# Shaping a minibinder against DsrE

The target was the sulfur reduction protein DsrE from Micrococcaceae. Its binding site centered on a helix with exposed nonpolar side chains, bordered by loops, strands and charged residues.

Target sequence: MNHHLLLHLAGTGDGPQPNLEMAARIARNARAELPDWTIELVVQGPQVALLATGSELAQEVVSLVDAGFIVSACANSLRSAAVDGEGLAAGVRIVSAAVARLATAQMDGAAYIRV

Starting minibinder, 94 residues: SSNPLADSEEELEAAVALLLAFEAEGPPTLEEMFAFFEENIPKLPMSPRGKQPMVNTGEQLIDFYRDGVGEDSLEDLIAALEEKVEAKRAERAQ

The binder initially met this site mainly through helices 3 and 4. They covered the target's Val99, Ala100, Ala103 and Met107, while binder residues Asp63, Asp72 and Lys84 formed salt bridges with the target's Arg114, Arg79 and Asp108, respectively.

All structures here were predicted, and every binding outcome was computed from them rather than measured. Each design was made from, and compared with, the best one so far, called the reference. Mutations were always in the binder.

## The N-terminal loop and helix 4

The first design changed leucine 5 to tyrosine in the N-terminal loop and aspartate 76 to valine in helix 4. It was predicted to bind worse. Leu5 had only grazed the target's Gln106 and Met107, and Asp76 had rested against its Ala97. The variant could not be placed reliably on the target, so contacts could not explain the loss.

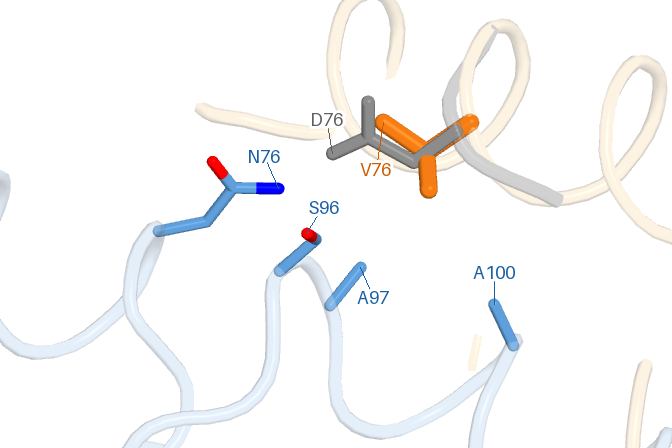
Aspartate 76 to valine near the target's Asn76, Ser96, Ala97 and Ala100, with the old side chain gray, the new one orange and target residues blue. Only one of the repeated predictions is pictured each time, with dashes for its possible hydrogen bonds; the text follows the consensus of the predictions, so the two can differ.

Alanine 6 to threonine, combined with glutamate 82 to glutamine, was strongly disfavored by the calculation. Ala6 in the loop had lightly touched the target's Met107, whereas Glu82 in helix 4 had no consistent partner on the target. A branched threonine may have crowded the loop, but the variant's binding geometry was too uncertain to tell.

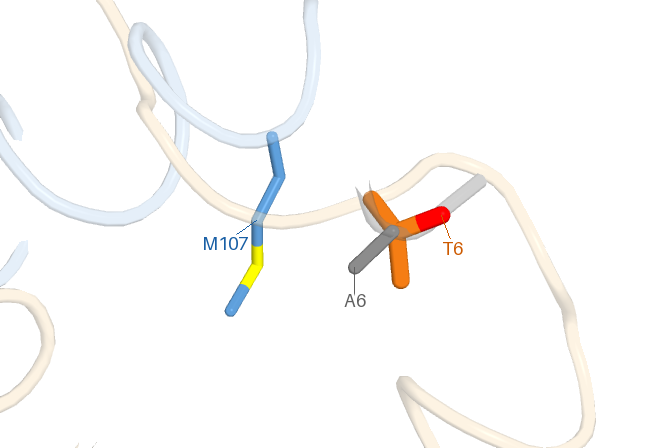
Alanine 6 to threonine beside the target's Met107, with the variant superimposed on the earlier design's pose.

Within helix 4, aspartate 76 to serine and lysine 84 to tyrosine were together predicted to be deleterious. Asp76 had contacted the target's Ala97, and Lys84 had lain against its Thr104 while pairing with its Asp108. Tyrosine cannot form that salt bridge, a plausible cost, although no dependable model of the new complex emerged. The starting design remained the reference.

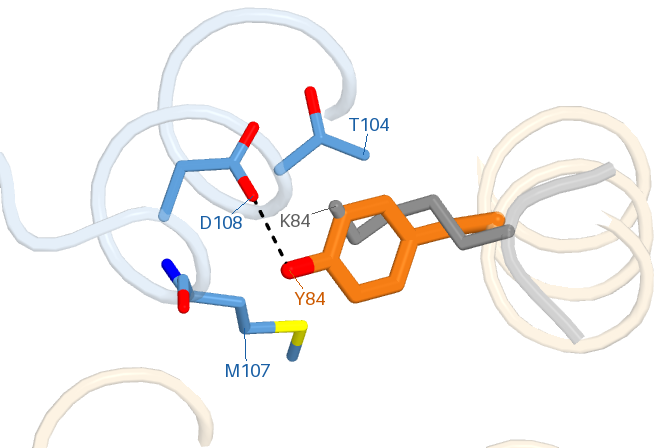
Lysine 84 to tyrosine beside the target's Thr104, Met107 and Asp108.

## Helix 3 and the neighboring loop

Glutamine 60 to threonine, alone in helix 3, greatly improved the modelled interface. Gln60 had packed against the target's His8, Val99 and Leu102 and hydrogen-bonded to its Tyr112. Thr60 retained the His8 and Val99 contacts and made a backbone hydrogen bond with the target's Gln44. Elsewhere, binder Pro4 lost contact with target Asp108.

A short, branched side chain probably fitted this space more comfortably than a long, flexible amide, even at the cost of the Tyr112 bond. This design became the reference.

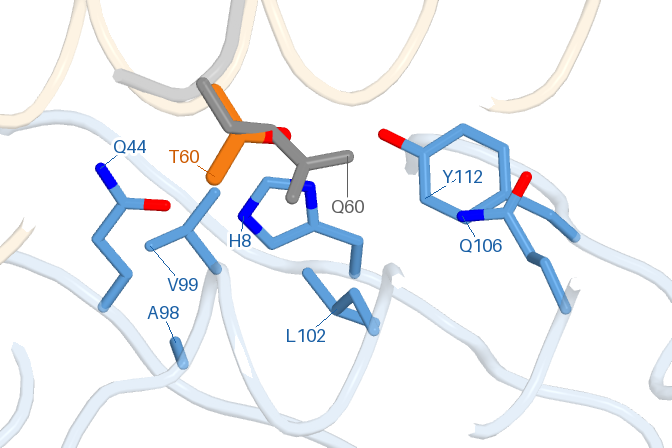
Glutamine 60 to threonine among the target's His8, Gln44, Val99, Leu102 and Tyr112.

The next design paired aspartate 7 to leucine in the loop with proline 53 to valine in helix 3, and was predicted to bind far better. Asp7 had made no lasting target contact, but Leu7 packed against the target's Met107, and their backbones shared a hydrogen bond. Val53 kept proline's contact with target Gln106 and also reached Met107. Nearby, binder Ala6 met target Asp108, and binder Arg49 bonded to the target backbone at Gln106 and Gly109.

Surrounding methionine with nonpolar groups probably helped, and replacing proline may have steadied the helix. The contributions were not separated, and both mutations entered the reference.

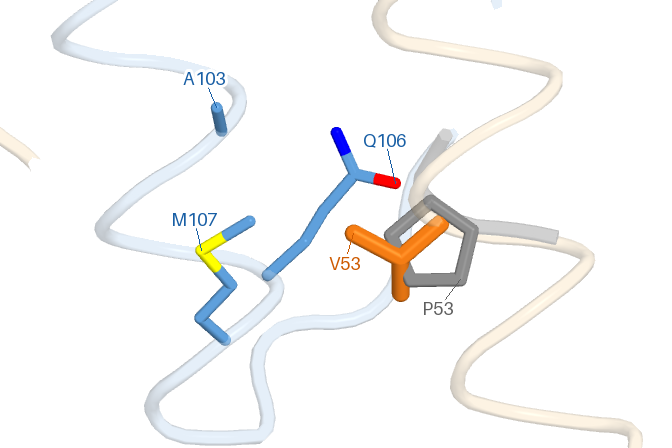
Proline 53 to valine beside the target's Ala103, Gln106 and Met107.

## Along the target helix, from Ala98 to Met107

Phenylalanine 64 to leucine in helix 3, with serine 73 to glutamate in helix 4, was predicted to be neutral. Leu64 still touched the target's Gln44 and Val99 but gave up the ring's contacts with Cys74 and Ala98. Glu73 preserved serine's hydrogen bond to target Asn76, added packing there and on Ala97 and Val99, and bonded to the backbone of Ala98 and Val99.

Binder Leu77 also gained contact with target Ala100, while binder Asp76 lost a hydrogen bond to target Asn76. Gains and losses may have cancelled, and neither mutation was kept.

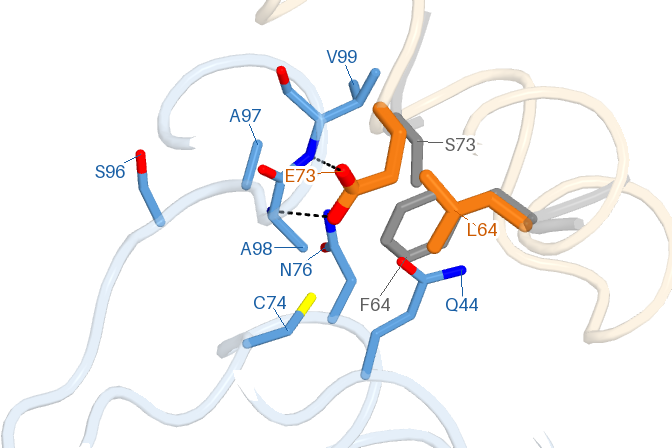
Serine 73 to glutamate and phenylalanine 64 to leucine near the target's Gln44, Cys74, Asn76, Ala98 and Val99.

With arginine 49 to asparagine in helix 3 and leucine 81 to glutamine in helix 4, the modelled interface deteriorated sharply. Arg49 had bonded to the target backbone at Gln106, Gly109 and Ala110, whereas the shorter Asn49 found no stable partner. Gln81 retained leucine's packing on target Met107 and added a hydrogen bond to Thr104, and binder Asn3 reached target Met1. Losing arginine's bonds or placing an amide beside methionine could have been costly. The pair was dropped.

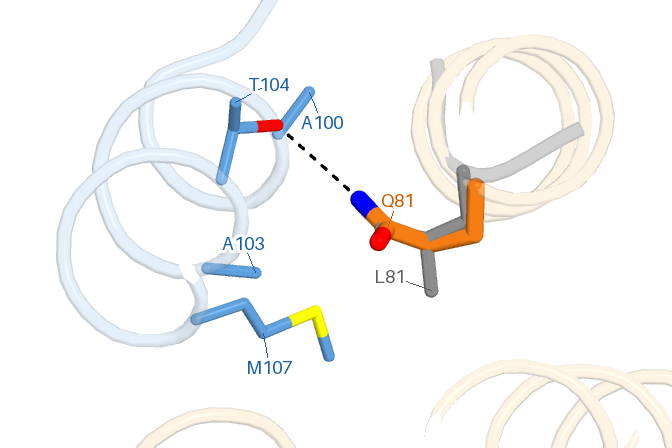
Leucine 81 to glutamine near the target's Ala100, Ala103, Thr104 and Met107.

Leucine 12 to phenylalanine in helix 1, alongside serine 73 to threonine, was computed to be unfavorable. Phe12 lay against target Met107 as leucine had, and Thr73 kept the bond to target Asn76 while adding contact with Val99. Binder Leu77 reached target Ala100, but binder Arg49 lost its bond to target Gly109, and binder Asp76 left target Ala97. The extra bulk may have shifted the fit, and the reference stood.

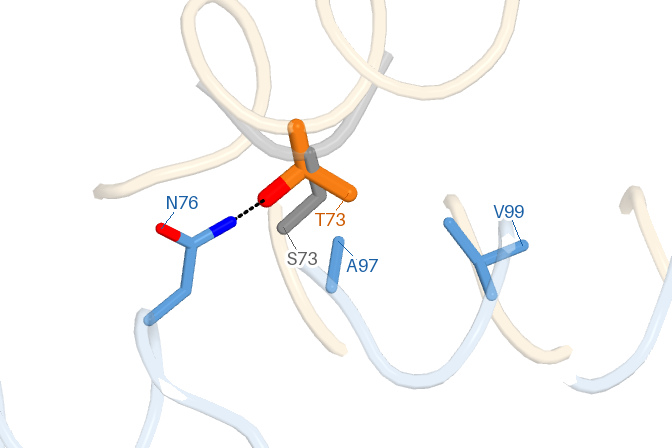
Serine 73 to threonine beside the target's Asn76, Ala97 and Val99.

Alanine 6 to isoleucine in the loop and methionine 54 to arginine in helix 3 gave a design predicted to bind far worse. Ala6 had sat against target Asp108, and Met54 had brushed target Met107. No trustworthy arrangement was obtained for the variant, so crowding in the loop and an awkwardly placed charge remained only possible explanations. Both mutations were discarded.

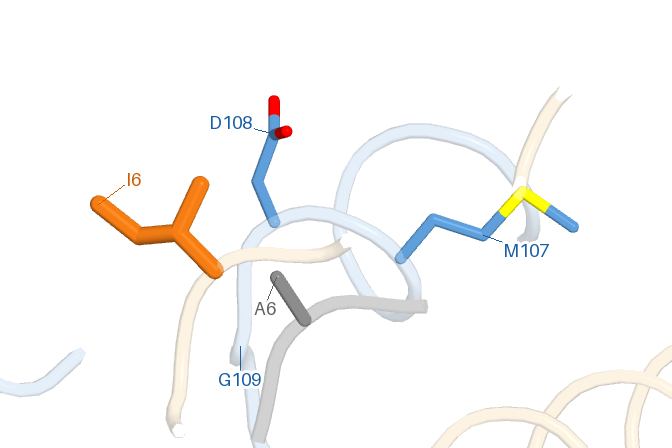
Alanine 6 to isoleucine near the target's Met107, Asp108 and Gly109.

Phenylalanine 64 to alanine, together with aspartate 76 to isoleucine, was strongly favored by the calculation. Phe64 had contacted the target's Gln44, Cys74, Ala98 and Val99, while Ala64 merely skimmed Gln44. Ile76 gave up aspartate's hydrogen bond to target Asn76 and packed on Ser96 as well as Ala97. Binder Leu77 settled against target Ala100.

Removing a bulky ring and a charge may have let the helices sit more comfortably on this largely nonpolar patch, although neither mutation was tested alone. Both passed into the new reference.

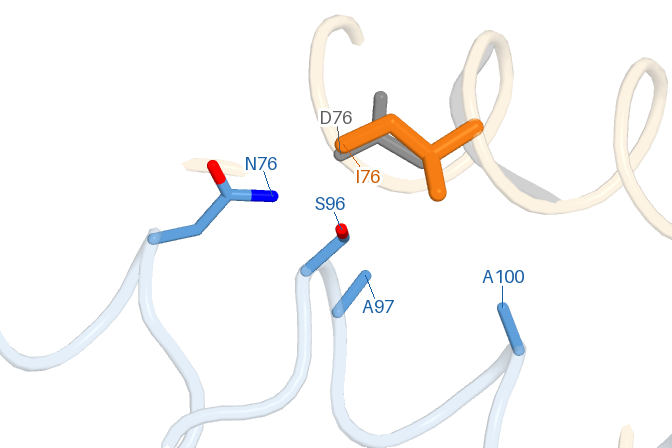
Aspartate 76 to isoleucine beside the target's Asn76, Ser96, Ala97 and Ala100.

## The loop, helix 1 and the face of helix 4

Leucine 5 to histidine and leucine 12 to isoleucine left the modelled interface about as good as before. His5 in the loop still met target Gly109, and Ile12 in helix 1 still met target Met107. These contacts apparently did not require leucine specifically, and the reference was retained.

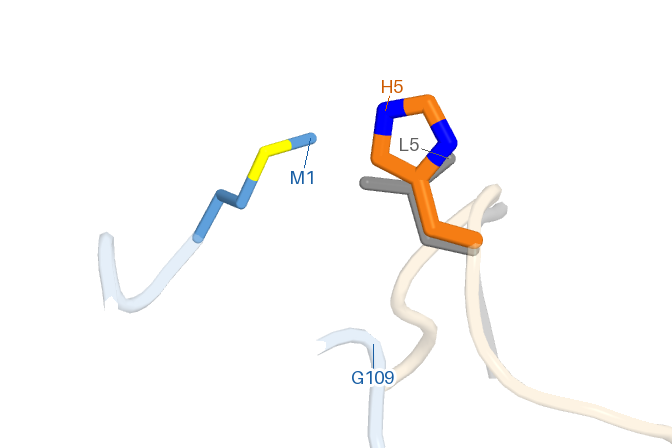
Leucine 5 to histidine near the target's Met1 and Gly109.

Isoleucine 76 to glutamine, with leucine 81 to glutamine, was predicted to be neutral and was not adopted. Gln76 stayed against target Ala97 and exchanged packing on Ser96 for a hydrogen bond to Asn76, while binder Leu77 lost target Ala100. Gln81 again held target Met107 and bonded to Thr104. Hydrogen bonds may have offset the lost packing, and glutamine 81 appeared tolerable in this setting.

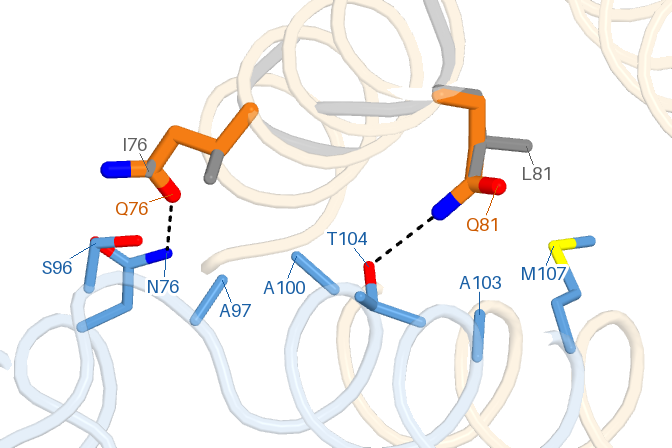
Isoleucine 76 to glutamine and leucine 81 to glutamine near the target's Asn76, Ser96, Ala97, Thr104 and Met107.

Another helix 4 design, valine 69 to glutamine plus leucine 81 to valine, was predicted to bind about as well as the reference. Gln69 kept valine's contact with target Asn76 and added hydrogen bonds to Ser77 and Ser80. Val81 still touched target Met107, which gained contact with binder Lys84 but lost binder Val53. Exposed hydrogen bonds compete with water, perhaps explaining the lack of benefit. Neither mutation was carried forward.

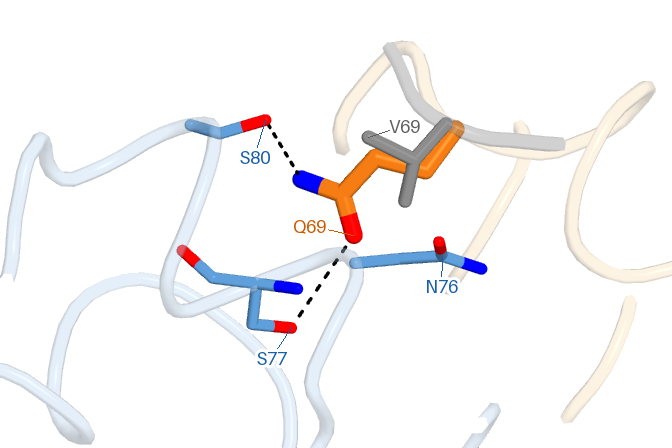
Valine 69 to glutamine beside the target's Asn76, Ser77 and Ser80.

## Helix 3 and the target's C-terminal segment

Asparagine 56 to aspartate and threonine 57 to methionine, neighbors in helix 3, were together neither favored nor disfavored by the calculation. Asp56 remained against target Tyr112 but lost the hydrogen bond to Gln106, and Met57 covered target Ala103 as threonine had. Binder Leu61 gained packing on target Val99, while binder Arg49 lost its packing on target Gly109. The exchange seemed even, and the reference stayed.

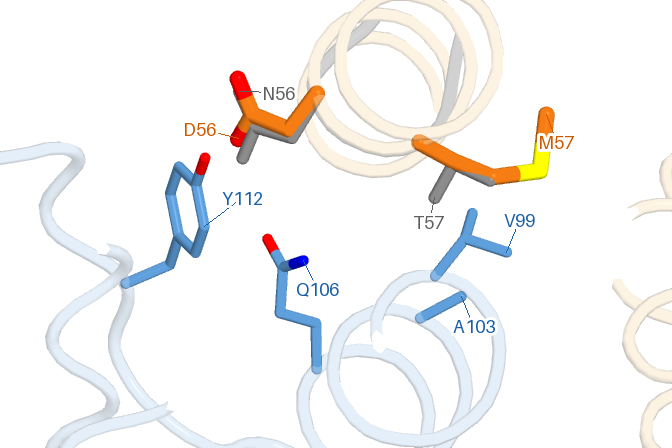
Asparagine 56 to aspartate and threonine 57 to methionine near the target's Val99, Ala103, Gln106 and Tyr112.

Leucine 12 to tyrosine, with arginine 49 to threonine, made little difference to predicted binding and was not retained. Tyr12 preserved the contact with target Met107. Thr49 lost arginine's bonds to the target backbone at Gln106 and Ala110, along with its packing on Gly109. In the binder loop, Leu5 and Ala6 disengaged, while Asn3 moved its hydrogen bond from the backbone of target Asp108 to that of Met107 and packed against Asp108.

Arg49 was thus dispensable here, so its lost bonds could not safely be blamed for the earlier decline with Asn49 and Gln81.

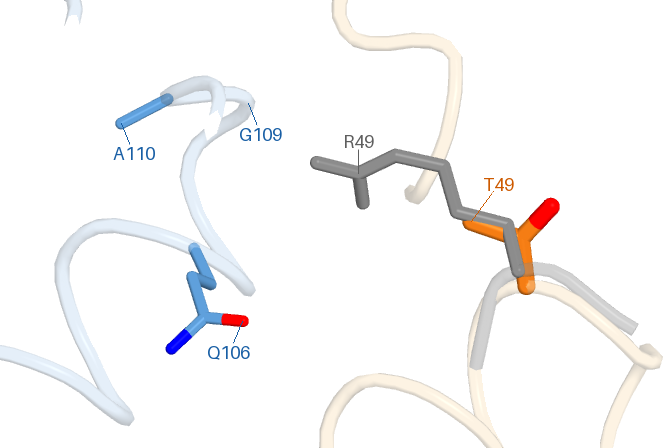
Arginine 49 to threonine near the target's Gln106, Gly109 and Ala110.

Glutamate 59 to leucine in helix 3 was computed to be neutral. Glu59 had only just reached target Arg114, and Leu59 made no persistent target contact, though binder Leu61 gained one with target Val99. Position 59 probably contributed little to the interface, and the reference kept its glutamate.

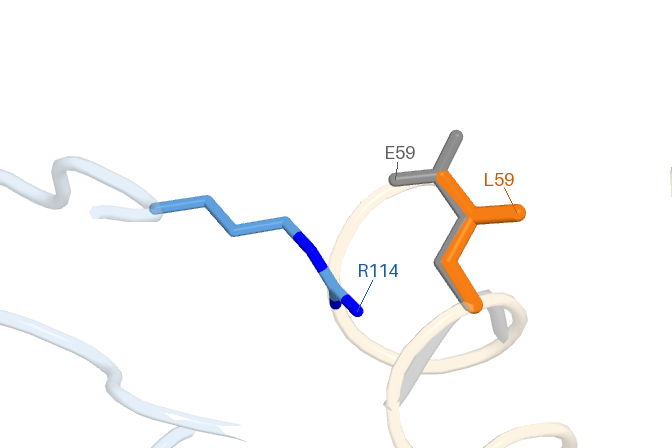
Glutamate 59 to leucine near the target's Arg114.

After leucine 7 to methionine, the modelled interface neither improved nor deteriorated. Met7 reproduced both the packing and the backbone hydrogen bond with target Met107, suggesting that either nonpolar side chain suited this loop position. Leucine was kept.

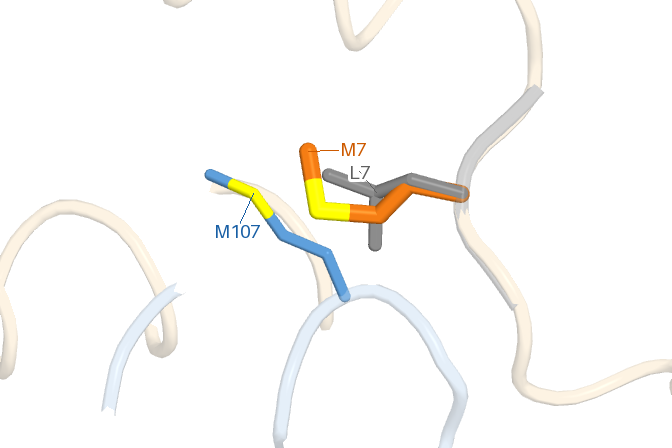
Leucine 7 to methionine beside the target's Met107.

## The interface as a whole

The best design carried aspartate 7 to leucine, proline 53 to valine, glutamine 60 to threonine, phenylalanine 64 to alanine and aspartate 76 to isoleucine. It was predicted to bind far better than the start, and its interface was modelled with confidence.

Final sequence: SSNPLALSEEELEAAVALLLAFEAEGPPTLEEMFAFFEENIPKLPMSPRGKQVMVNTGETLIDAYRDGVGEDSLEILIAALEEKVEAKRAERAQ

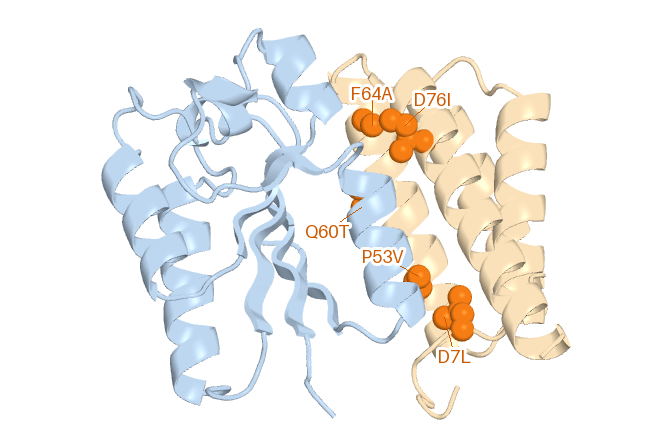
The final complex, with the target pale blue, the binder pale orange and side chains that differ from the start shown as orange spheres.

The predictions favored a binder that covered the target helix with moderately sized, mostly nonpolar side chains. Binder Leu7, Leu12, Val53 and Leu81 surrounded target Met107, while binder Ile76 and Leu77 covered the target's Ser96, Ala97, Val99 and Ala100. In binder helix 3, compact threonine at position 60 was the only gain traced to a single mutation. Small alanine at 64 was favored together with isoleucine at 76, where glutamine also appeared acceptable.

Around this center, binder Asp63, Asp72 and Lys84 complemented the target's charges, and binder Ser73 bonded to target Asn76. Binder Arg49 and Asn56 supplied further hydrogen bonds, though each could be replaced in a neutral design, and extra polar contacts at positions 69 and 73 brought no net predicted gain.

The calculations disfavored designs that enlarged binder Ala6, replaced Lys84 with tyrosine, or combined Tyr5 with Val76, Asn49 with Gln81, or Phe12 with Thr73. Each of these cautions came from paired mutations, so it applied most firmly to the combination tested.